An antibody Fv against an ACT domain-containing protein

The starting design was an antibody Fv modelled on an ACT domain-containing protein from Hyphomicrobiales. All structures and outcomes here were computed, not measured in an assay.

Target: MTNLAQPFVLTLTCDDRAGIVAAVTSQLHVLDTNIVESNQYWDRATNCFFMRIAFTPSGETSADRIERGLAPVLGQFEMQGRLIDCRKVTS

Starting design: VH: EVQLQQSGPELVKPGASVKISCKASGYSSEINFINWMKQSPEKSLEWIGEIRMGKGTTTDNQKFKAKATLTVDKSSSTAYMQLKSLTSEDSAVYYCARSDFRYWGQGTSVTVSS VL: DIVLTQSPASLAVSLGQRATISCRASESLDGYYYNYLQWYQQKPGQPPKVLIYAASNLQSGVPARFSGSGSGTDFSLNIHPVEEDDIAMYFCQQHDVYSVTFGGGTKLEIK

Modelled complex:
């Protein structure tokens, strides 16, 4: 019972383009989530962008609803994305 | 380059079923959806539903829930839509599109003839 | 579902003039980073081609004579100057987390 709520973890990779972080974080905000951790890395040699965001929902939602809300942004930037639902507690 | 290639035209009899394919190439992600649309001559485009390429889960327009079944073959990056119990009202061009609707398949014409 | 109402249903415009097509949503589309309103061109026998995304952003490779504007419930597509290559159907589209809907379309012709 007393464990902290587990977050969703989103990982992204793509070629770097202007506005990626703003677009992703703004959309997560619209989806009523609270960002717990955000790490970004740009590999200049390959022009590859990496981002990892841990976030928790403020209200009831599902991984599917979050993924549906993110898909247009991920498509626009041609990102490879993965969402992990860490809310499940293994007994 | 992103490309959505749909299967060819279908001429079918009333009461039959048809299965339309949409093969995606170029861009791929676990968070990626293929949307399906119907376009008939006298109506605007209608959204049938979407399927997640990675998980195969769907969100359906309730209007089409009894008519259309969406599936995916992950190994070939191909989405499918099966239309069942066909009537003349199902004669239309059917499109697939990526989750941002910036890339569309070429369309598949389905003609249901008596 | 959000209903999109386009006007006019057809439009005839002289070469070099301005064509304006409107799209009105039954509910406000505000509140998303992308204002989930897009504009499409469709020529006979071809799939739709996106022109404008997020209400006002020009898609890469689309001529600057196309522009989109609006917010809330009222949106417009402008074509200026109109060229012969612009003869097509045009329609708006929205998608939210629950559904995708399309406008009824506008046929553009050159008079």
């Amino acid at each position: 019972m007393t464990n902290l709520a587990q977050p969703f973890v989103l990982t992204l990779t793509c070629d770097d383009r202007a506005g990626i972080v703003a677009a992703v974080t703004s959309q997560l905000h619209v989806l009523d989530t609270n960002i717990v951790e955000s790490n970004q890395y740009w590999d200049r040699a390959t022009n590859c962008f990496f981002m990892r965001i841990a976030f928790t929902p403020s209200g009831e939602t599902s991984a599917d609803r979050i993924e549906r809300g993110l898909a247009p942004v991920l498509g626009q930037f041609e990102m490879q994305g993965r969402l992990i639902d860490c809310r499940k507690v293994t007994s | 380059e992103v490309q959505l290639q749909q299967s060819g035209p279908e001429l079918v009899k009333p009461g039959a079923s048809v299965k339309i394919s949409c093969k995606a190439s170029g861009y791929s992600s676990e968070i990626n959806f293929i949307n399906w649309m119907k376009q008939s001559p006298e109506k605007s485009l209608e959204w049938i539903g979407e399927i997640r390429m990675g998980k195969g889960t769907t969100t359906d327009n309730q209007k089409f829930k009894a008519k259309a079944t969406l599936t995916v073959d992950k190994s070939s990056s191909t989405a499918y839509m099966q239309l069942k119990s066909l009537t003349s009202e199902d004669s239309a061009v059917y499109y697939c599109a990526r989750s941002d609707f910036r890339y569309w398949g070429q369309g598949t014409s389905v003609t249901v003839s008596s | 579902d959000i209903v999109l109402t386009q006007s006019p249903a057809s439009l005839a415009v002289s070469l070099g003039q301005r064509a304006t097509i409107s799209c009105r949503a039954s509910e406000s589309l505000d509140g998303y980073y992308y204002n989930y309103l897009q504009w499409y061109q469709q020529k006979p026998g071809q799939p739709p081609k996106v022109l404008i995304y997020a209400a006002s952003n020009l898609q890469s490779g689309v001529p600057a004579r196309f522009s989109g504007s609006g917010s809330g419930t009222d949106f417009s597509l402008n074509i200026h100057p109109v060229e012969e290559d612009d003869i097509a159907m045009y329609f708006c589209q929205q998608h939210d987390v629950y559904s995708v809907t399309f406008g009824g379309g506008t046929k553009l012709e050159i008079k």

Heavy and light chain residues carry the prefixes H: and L: and are numbered sequentially along each chain; residues without a prefix belong to the target. The Fv lay across a helix running from Asp64 to Gln76. CDR-H2 and CDR-L3 met its charged end, CDR-H3 covered Ala71 to Gln76, CDR-H1 followed the strand from Gln80 to Arg82, and CDR-L1 reached a second helix around Gln27. Each variant was compared with the baseline, the best design up to that point.

L:Y98D replaced a CDR-L3 tyrosine that lay against Arg65 and hydrogen-bonded to it. The variant was predicted to bind far more tightly than the start and became the baseline. The aspartate formed a salt bridge with Arg65, and neighbouring L:Val97 settled against the same arginine. A negative charge probably suited this basic patch better than a neutral ring.

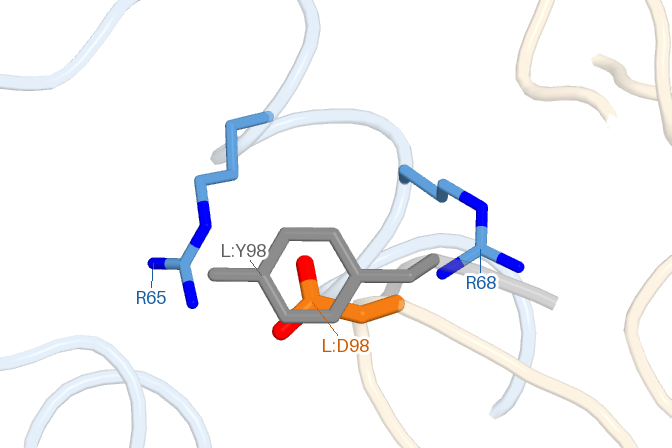
L:Y98D near Arg65 and Arg68, with the old side chain in gray, the new one in orange and target residues in blue. Only one of the repeated predictions is pictured each time, with dashes for its possible hydrogen bonds; the description keeps to bonds found in a majority of the models.

H:R102L removed a CDR-H3 arginine that touched Gln76 and hydrogen-bonded to the Gly75 backbone. Predicted affinity stayed about level, and the mutation was dropped. Leucine only grazed Gln76, suggesting that the arginine's contacts contributed little on balance.

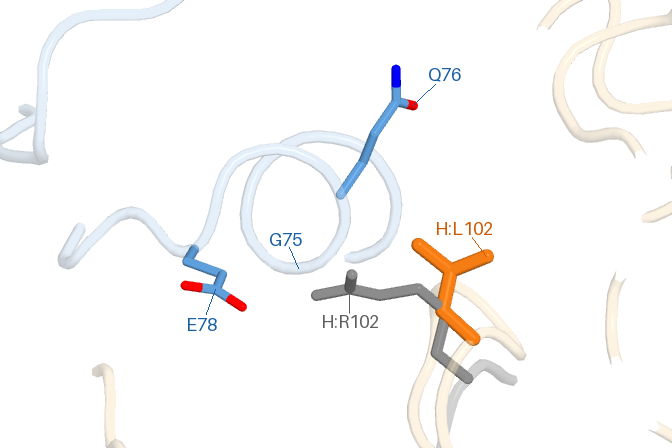
H:R102L beside Gly75, Gln76 and Glu78.

H:K55S+L:Y53F changed a CDR-H2 lysine paired with Asp64 and Glu67, and a framework tyrosine resting on Gln76. The computed outcome was a less stable complex, so neither was kept. Phenylalanine retained the Gln76 contact, whereas serine had no lasting partner. The lost salt bridges were the likelier cause, although the mutations were not tested separately.

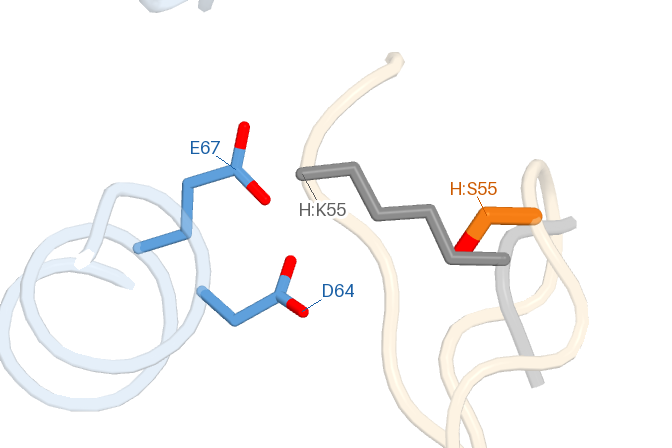
H:K55S near Asp64 and Glu67.

L:H95R replaced a CDR-L3 histidine lying against Pro72. It appeared beneficial to predicted binding and joined the baseline. Arginine also lay against Pro72, while H:Thr59 gained a hydrogen bond to Arg68 and CDR-H1 lost some contacts. These shifts did not clearly explain the gain.

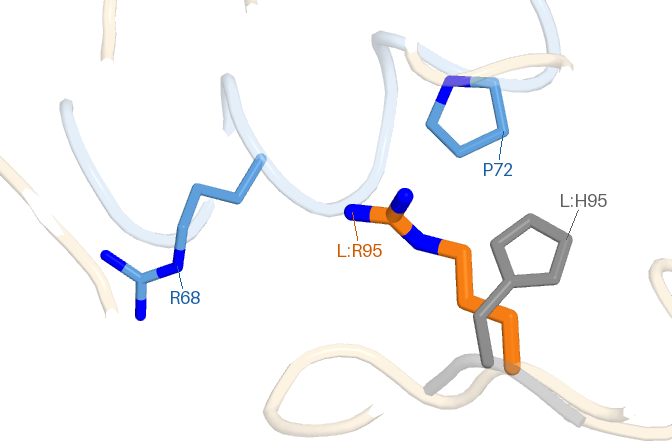
L:H95R beside Arg68 and Pro72.

H:Y27F+H:F33M altered a CDR-H1 tyrosine that skimmed Leu74, Gly75 and Met79, and a phenylalanine covering Glu67, Arg68 and Ala71. The pair was expected to bind far more loosely and was set aside. H:Phe27 made no stable contact, methionine kept only Arg68, and CDR-H3 lost packing on Ala71 and Pro72. A flexible chain may have been a poor substitute for a broad ring on the helix, but the missing tyrosine hydroxyl could also have mattered.

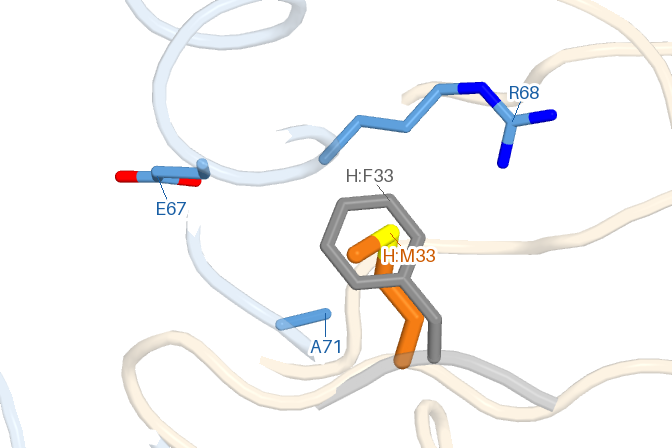
H:F33M with Glu67, Arg68 and Ala71.

H:S99A trimmed a CDR-H3 serine that sat against Ala71 and Pro72. Modelled affinity remained near the baseline, which was retained. Alanine still touched Ala71, so the hydroxyl seemed dispensable.

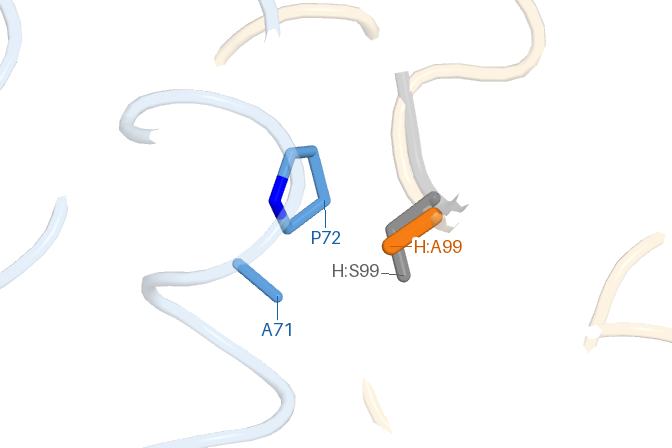
H:S99A beside Ala71 and Pro72.

H:R52G removed the CDR-H2 side chain that formed a salt bridge with Glu67. The complex was predicted to be about as stable as before, and the baseline stood. Glycine lost contact with the target, but CDR-H1 gained contacts with Ala71, Gln80 and Gly81. These may have compensated, or the bridge may have been worth little, since pairing charges costs them favourable contact with water.

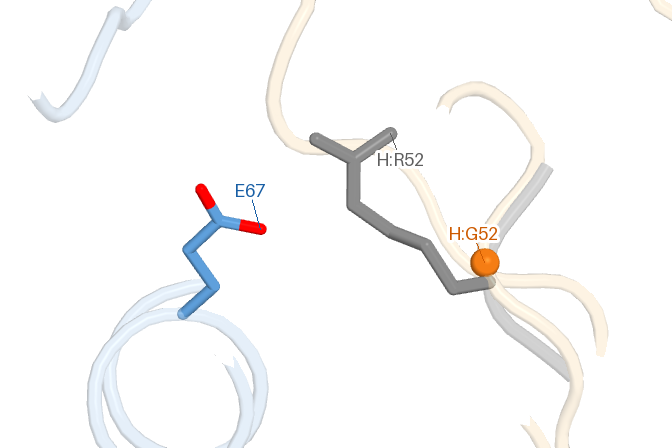
H:R52G near Glu67.

H:R52N+L:Y33G changed the same Glu67-paired arginine along with a CDR-L1 tyrosine that by then had no consistent target contact. The combination appeared to help predicted binding, and both mutations were carried forward. Asparagine hydrogen-bonded to Asp64 and Glu67, while glycine lay lightly against Ser26, Gln27 and Val30. A compact amide may have fitted the acidic patch, and glycine may have let its loop settle, but neither could be credited alone.

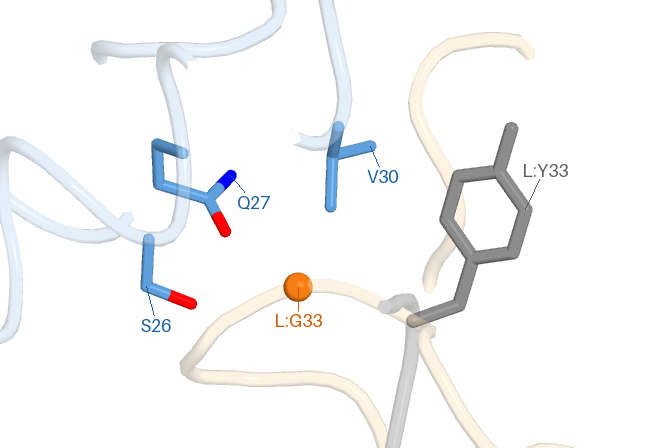
L:Y33G near Ser26, Gln27 and Val30.

H:S28K lengthened a CDR-H1 serine that hydrogen-bonded to Gln80. The prediction was practically indistinguishable from the baseline, so serine stayed. Lysine rested against Gln80 instead, apparently an even exchange of a hydrogen bond for packing.

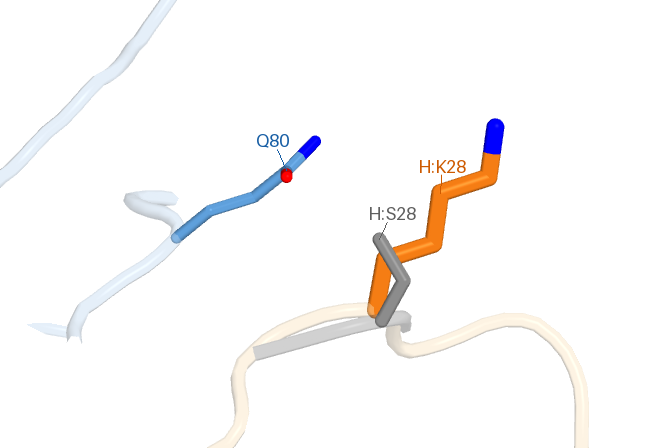
H:S28K beside Gln80.

H:N52L+H:R98S replaced the asparagine bonded to Asp64 and Glu67, and a CDR-H3 arginine that lay on Gly75, bonded to its backbone and paired with Glu78. Predicted affinity fell sharply, and the variant was discarded. Leucine barely reached the acids, serine lost the target, and CDR-H1 shed contacts with Met79 and Gln80. Since glycine had been tolerated at H:52, losing H:Arg98 was the stronger suspect, though placing leucine beside carboxylates may have added a penalty.

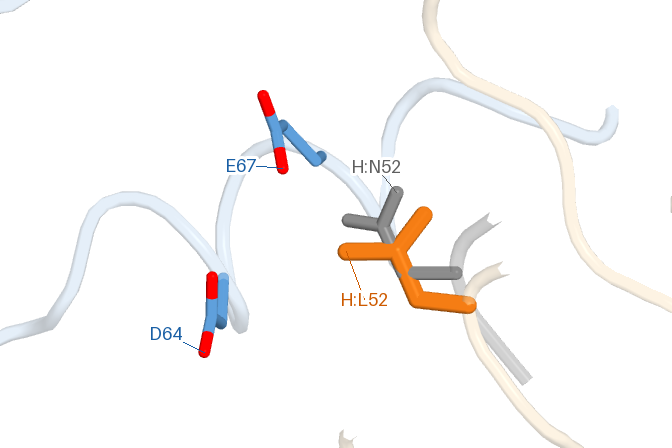
H:N52L near Asp64 and Glu67.

L:G31I added a branched side chain to a CDR-L1 glycine that just brushed Val30. The modelled complex was destabilized, and glycine was retained. Isoleucine did pack against Val30, but L:Tyr34 lost its contact with Ala23 and its backbone hydrogen bond to Gln27. The new hydrophobic contact probably came at the expense of the loop's fit.

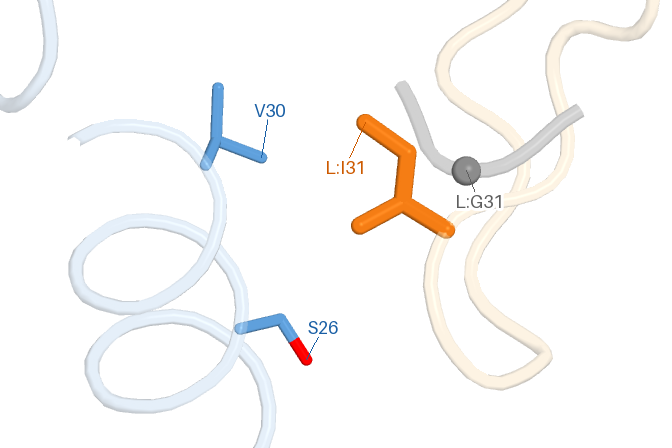
L:G31I beside Ser26 and Val30.

H:S99Y+L:Y34L changed the serine over Ala71 and Pro72, and a CDR-L1 tyrosine that packed among Ala23, Gln27, Val73 and Phe77 with its backbone bonded to Gln27. The pair appeared detrimental to predicted binding and was not adopted. Leucine held none of those contacts; H:Tyr99 reached Ala71 and Leu74, but H:Arg98 lost its bonds to Gly75 and Glu78. Removing a ring from between the helices and crowding CDR-H3 were both plausible causes.

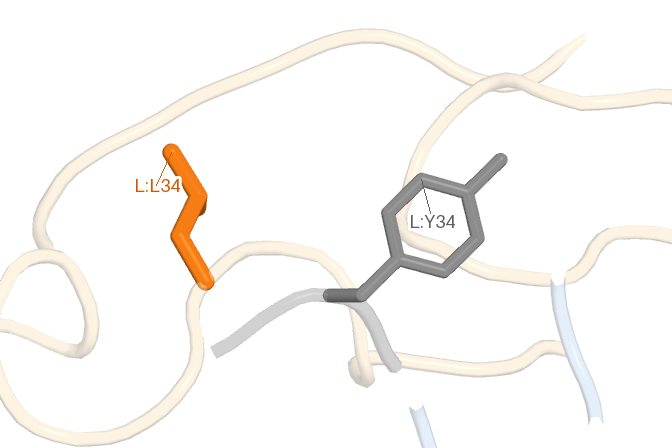
L:Y34L, with the old binder laid onto the new pose and no target residue close enough to be drawn.

L:V97W enlarged a CDR-L3 valine that touched Leu31, Arg65 and Gly69. Binding was expected to be about as tight as before, and valine remained. Tryptophan traded Arg65 for Val30 and kept the backbone hydrogen bond to Arg68. There seemed to be room for bulk here, but no reward for it.

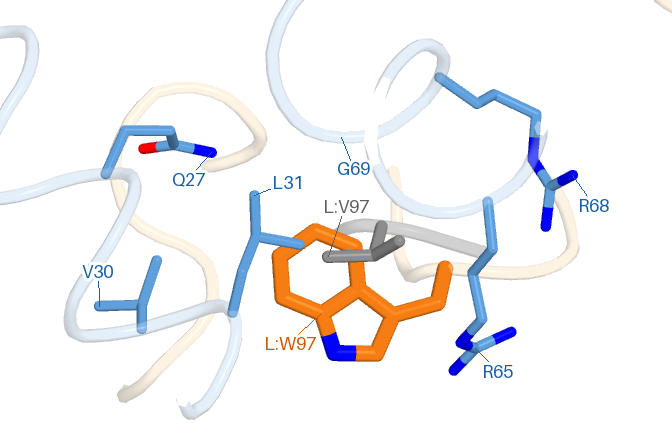
L:V97W among Gln27, Val30, Leu31, Arg65, Arg68 and Gly69.

L:G33L+L:Y53D replaced the glycine skimming Ser26, Gln27 and Val30, and the tyrosine on Gln76. Computed affinity dropped, leaving the baseline in place. Leucine packed against Ser26 and Val30, but aspartate left Gln76 uncovered and L:Gln59 lost its hydrogen bond there. Loss of the ring may have outweighed the new packing, although leucine could itself have disturbed CDR-L1.

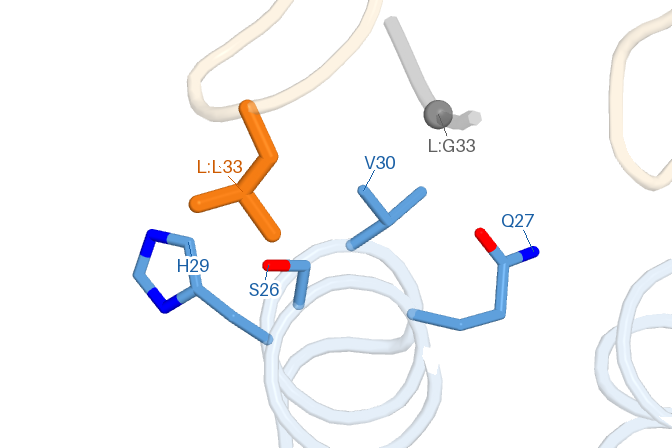
L:G33L near Ser26, Gln27, His29 and Val30, with the old binder laid onto the new pose.

H:K55R+L:G33E changed the lysine paired with Glu67 and the same lightly touching glycine. The predicted stability of the complex hardly moved, and neither was kept. Arginine preserved the salt bridge and lay against Asp64 and Glu67, while glutamate only grazed Ser26 and Val30. Either basic residue seemed workable at H:55, and glycine did not seem essential at L:33, unless opposing effects cancelled.

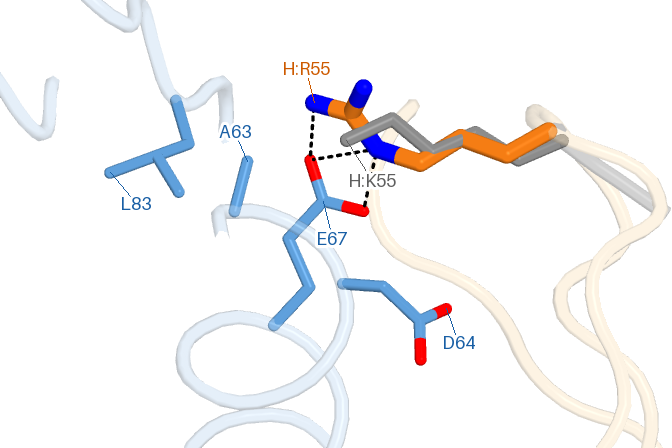
H:K55R with Ala63, Asp64, Glu67 and Leu83.

H:S99A was tried again on the newer baseline, where serine still touched Ala71 and Pro72. It appeared inconsequential for predicted binding and was left out. Alanine kept both contacts, again suggesting that a small side chain sufficed.

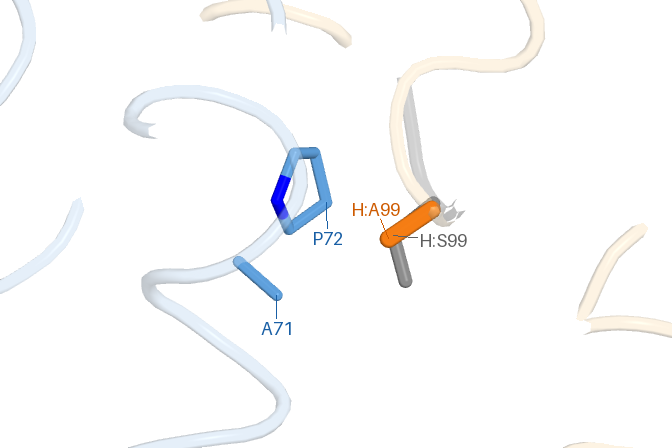
H:S99A on the newer baseline, beside Ala71 and Pro72.

H:I31L+H:S99I altered that serine together with a CDR-H1 isoleucine nestled among Glu67, Ala71, Leu74, Gly81 and Arg82, its backbone bonded to Gly81. The variant was predicted to bind much more loosely and was not retained. Leucine lost Ala71, Arg82 and the backbone bond. H:Ile99 added contact with Arg68, but H:Arg98 parted from Glu78. The hollow between helix and strand may have preferred isoleucine's branching, though bulk at H:99 could equally have shifted the fit.

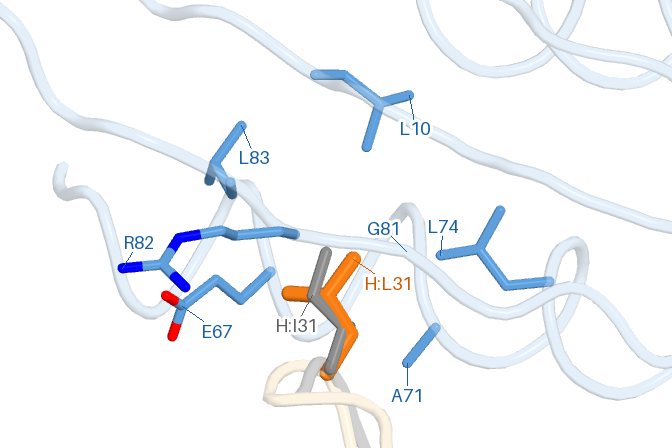
H:I31L among Leu10, Glu67, Ala71, Leu74, Gly81, Arg82 and Leu83.

L:Y53W enlarged the framework ring resting on Gln76. Modelled affinity held at about the baseline, and tyrosine stayed. Tryptophan made the same contact, suggesting that either aromatic face could cover the glutamine.

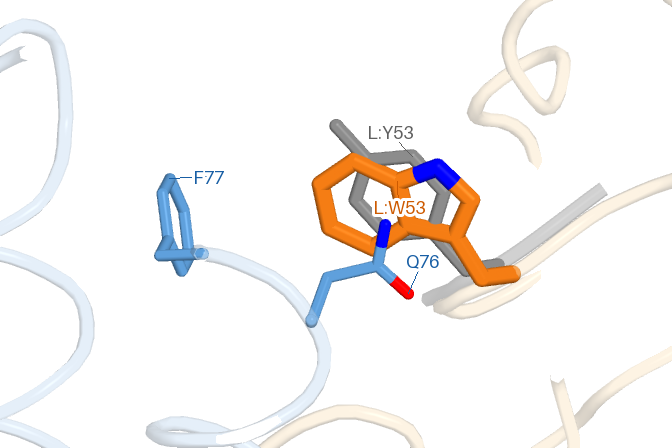
L:Y53W beside Gln76 and Phe77.

The best design overall carried L:Y98D+L:H95R+H:R52N+L:Y33G. It was predicted to bind far better than the start, with a confidently modelled interface.

Final design: VH: EVQLQQSGPELVKPGASVKISCKASGYSSEINFINWMKQSPEKSLEWIGEINMGKGTTTDNQKFKAKATLTVDKSSSTAYMQLKSLTSEDSAVYYCARSDFRYWGQGTSVTVSS VL: DIVLTQSPASLAVSLGQRATISCRASESLDGYGYNYLQWYQQKPGQPPKVLIYAASNLQSGVPARFSGSGSGTDFSLNIHPVEEDDIAMYFCQQRDVDSVTFGGGTKLEIK

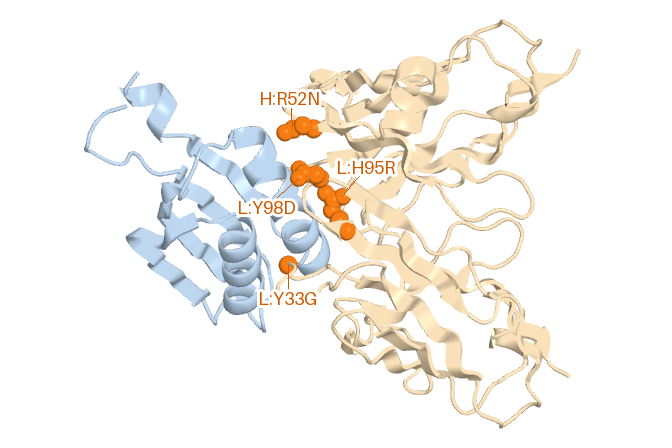
The final complex, with the target in pale blue, the binder in pale orange and side chains that differ from the start as orange spheres.

The predictions favoured a binder that matched the charges along the main helix. The clearest gain came from aspartate at L:98, which in the final model paired with both Arg65 and Arg68. Arginine at L:95 also helped, for less evident reasons. Opposite Asp64 and Glu67, the preferred arrangement was asparagine at H:52, adopted together with glycine at L:33, and a basic residue at H:55.

The rest of the predicted interface leaned on H:Ile31 between helix and strand, H:Phe33 across the helix, H:Arg98 at Gly75 and Glu78, L:Tyr34 between the helices, and an aromatic ring at L:53 over Gln76. These were weakened only in paired mutations, so their individual importance remained an inference. The predictions favoured keeping them, leaving H:99 as serine or alanine, and avoiding bulk like isoleucine at L:31. Larger side chains at H:28, L:53 and L:97 brought no computed gain: touching more of this target was not in itself enough.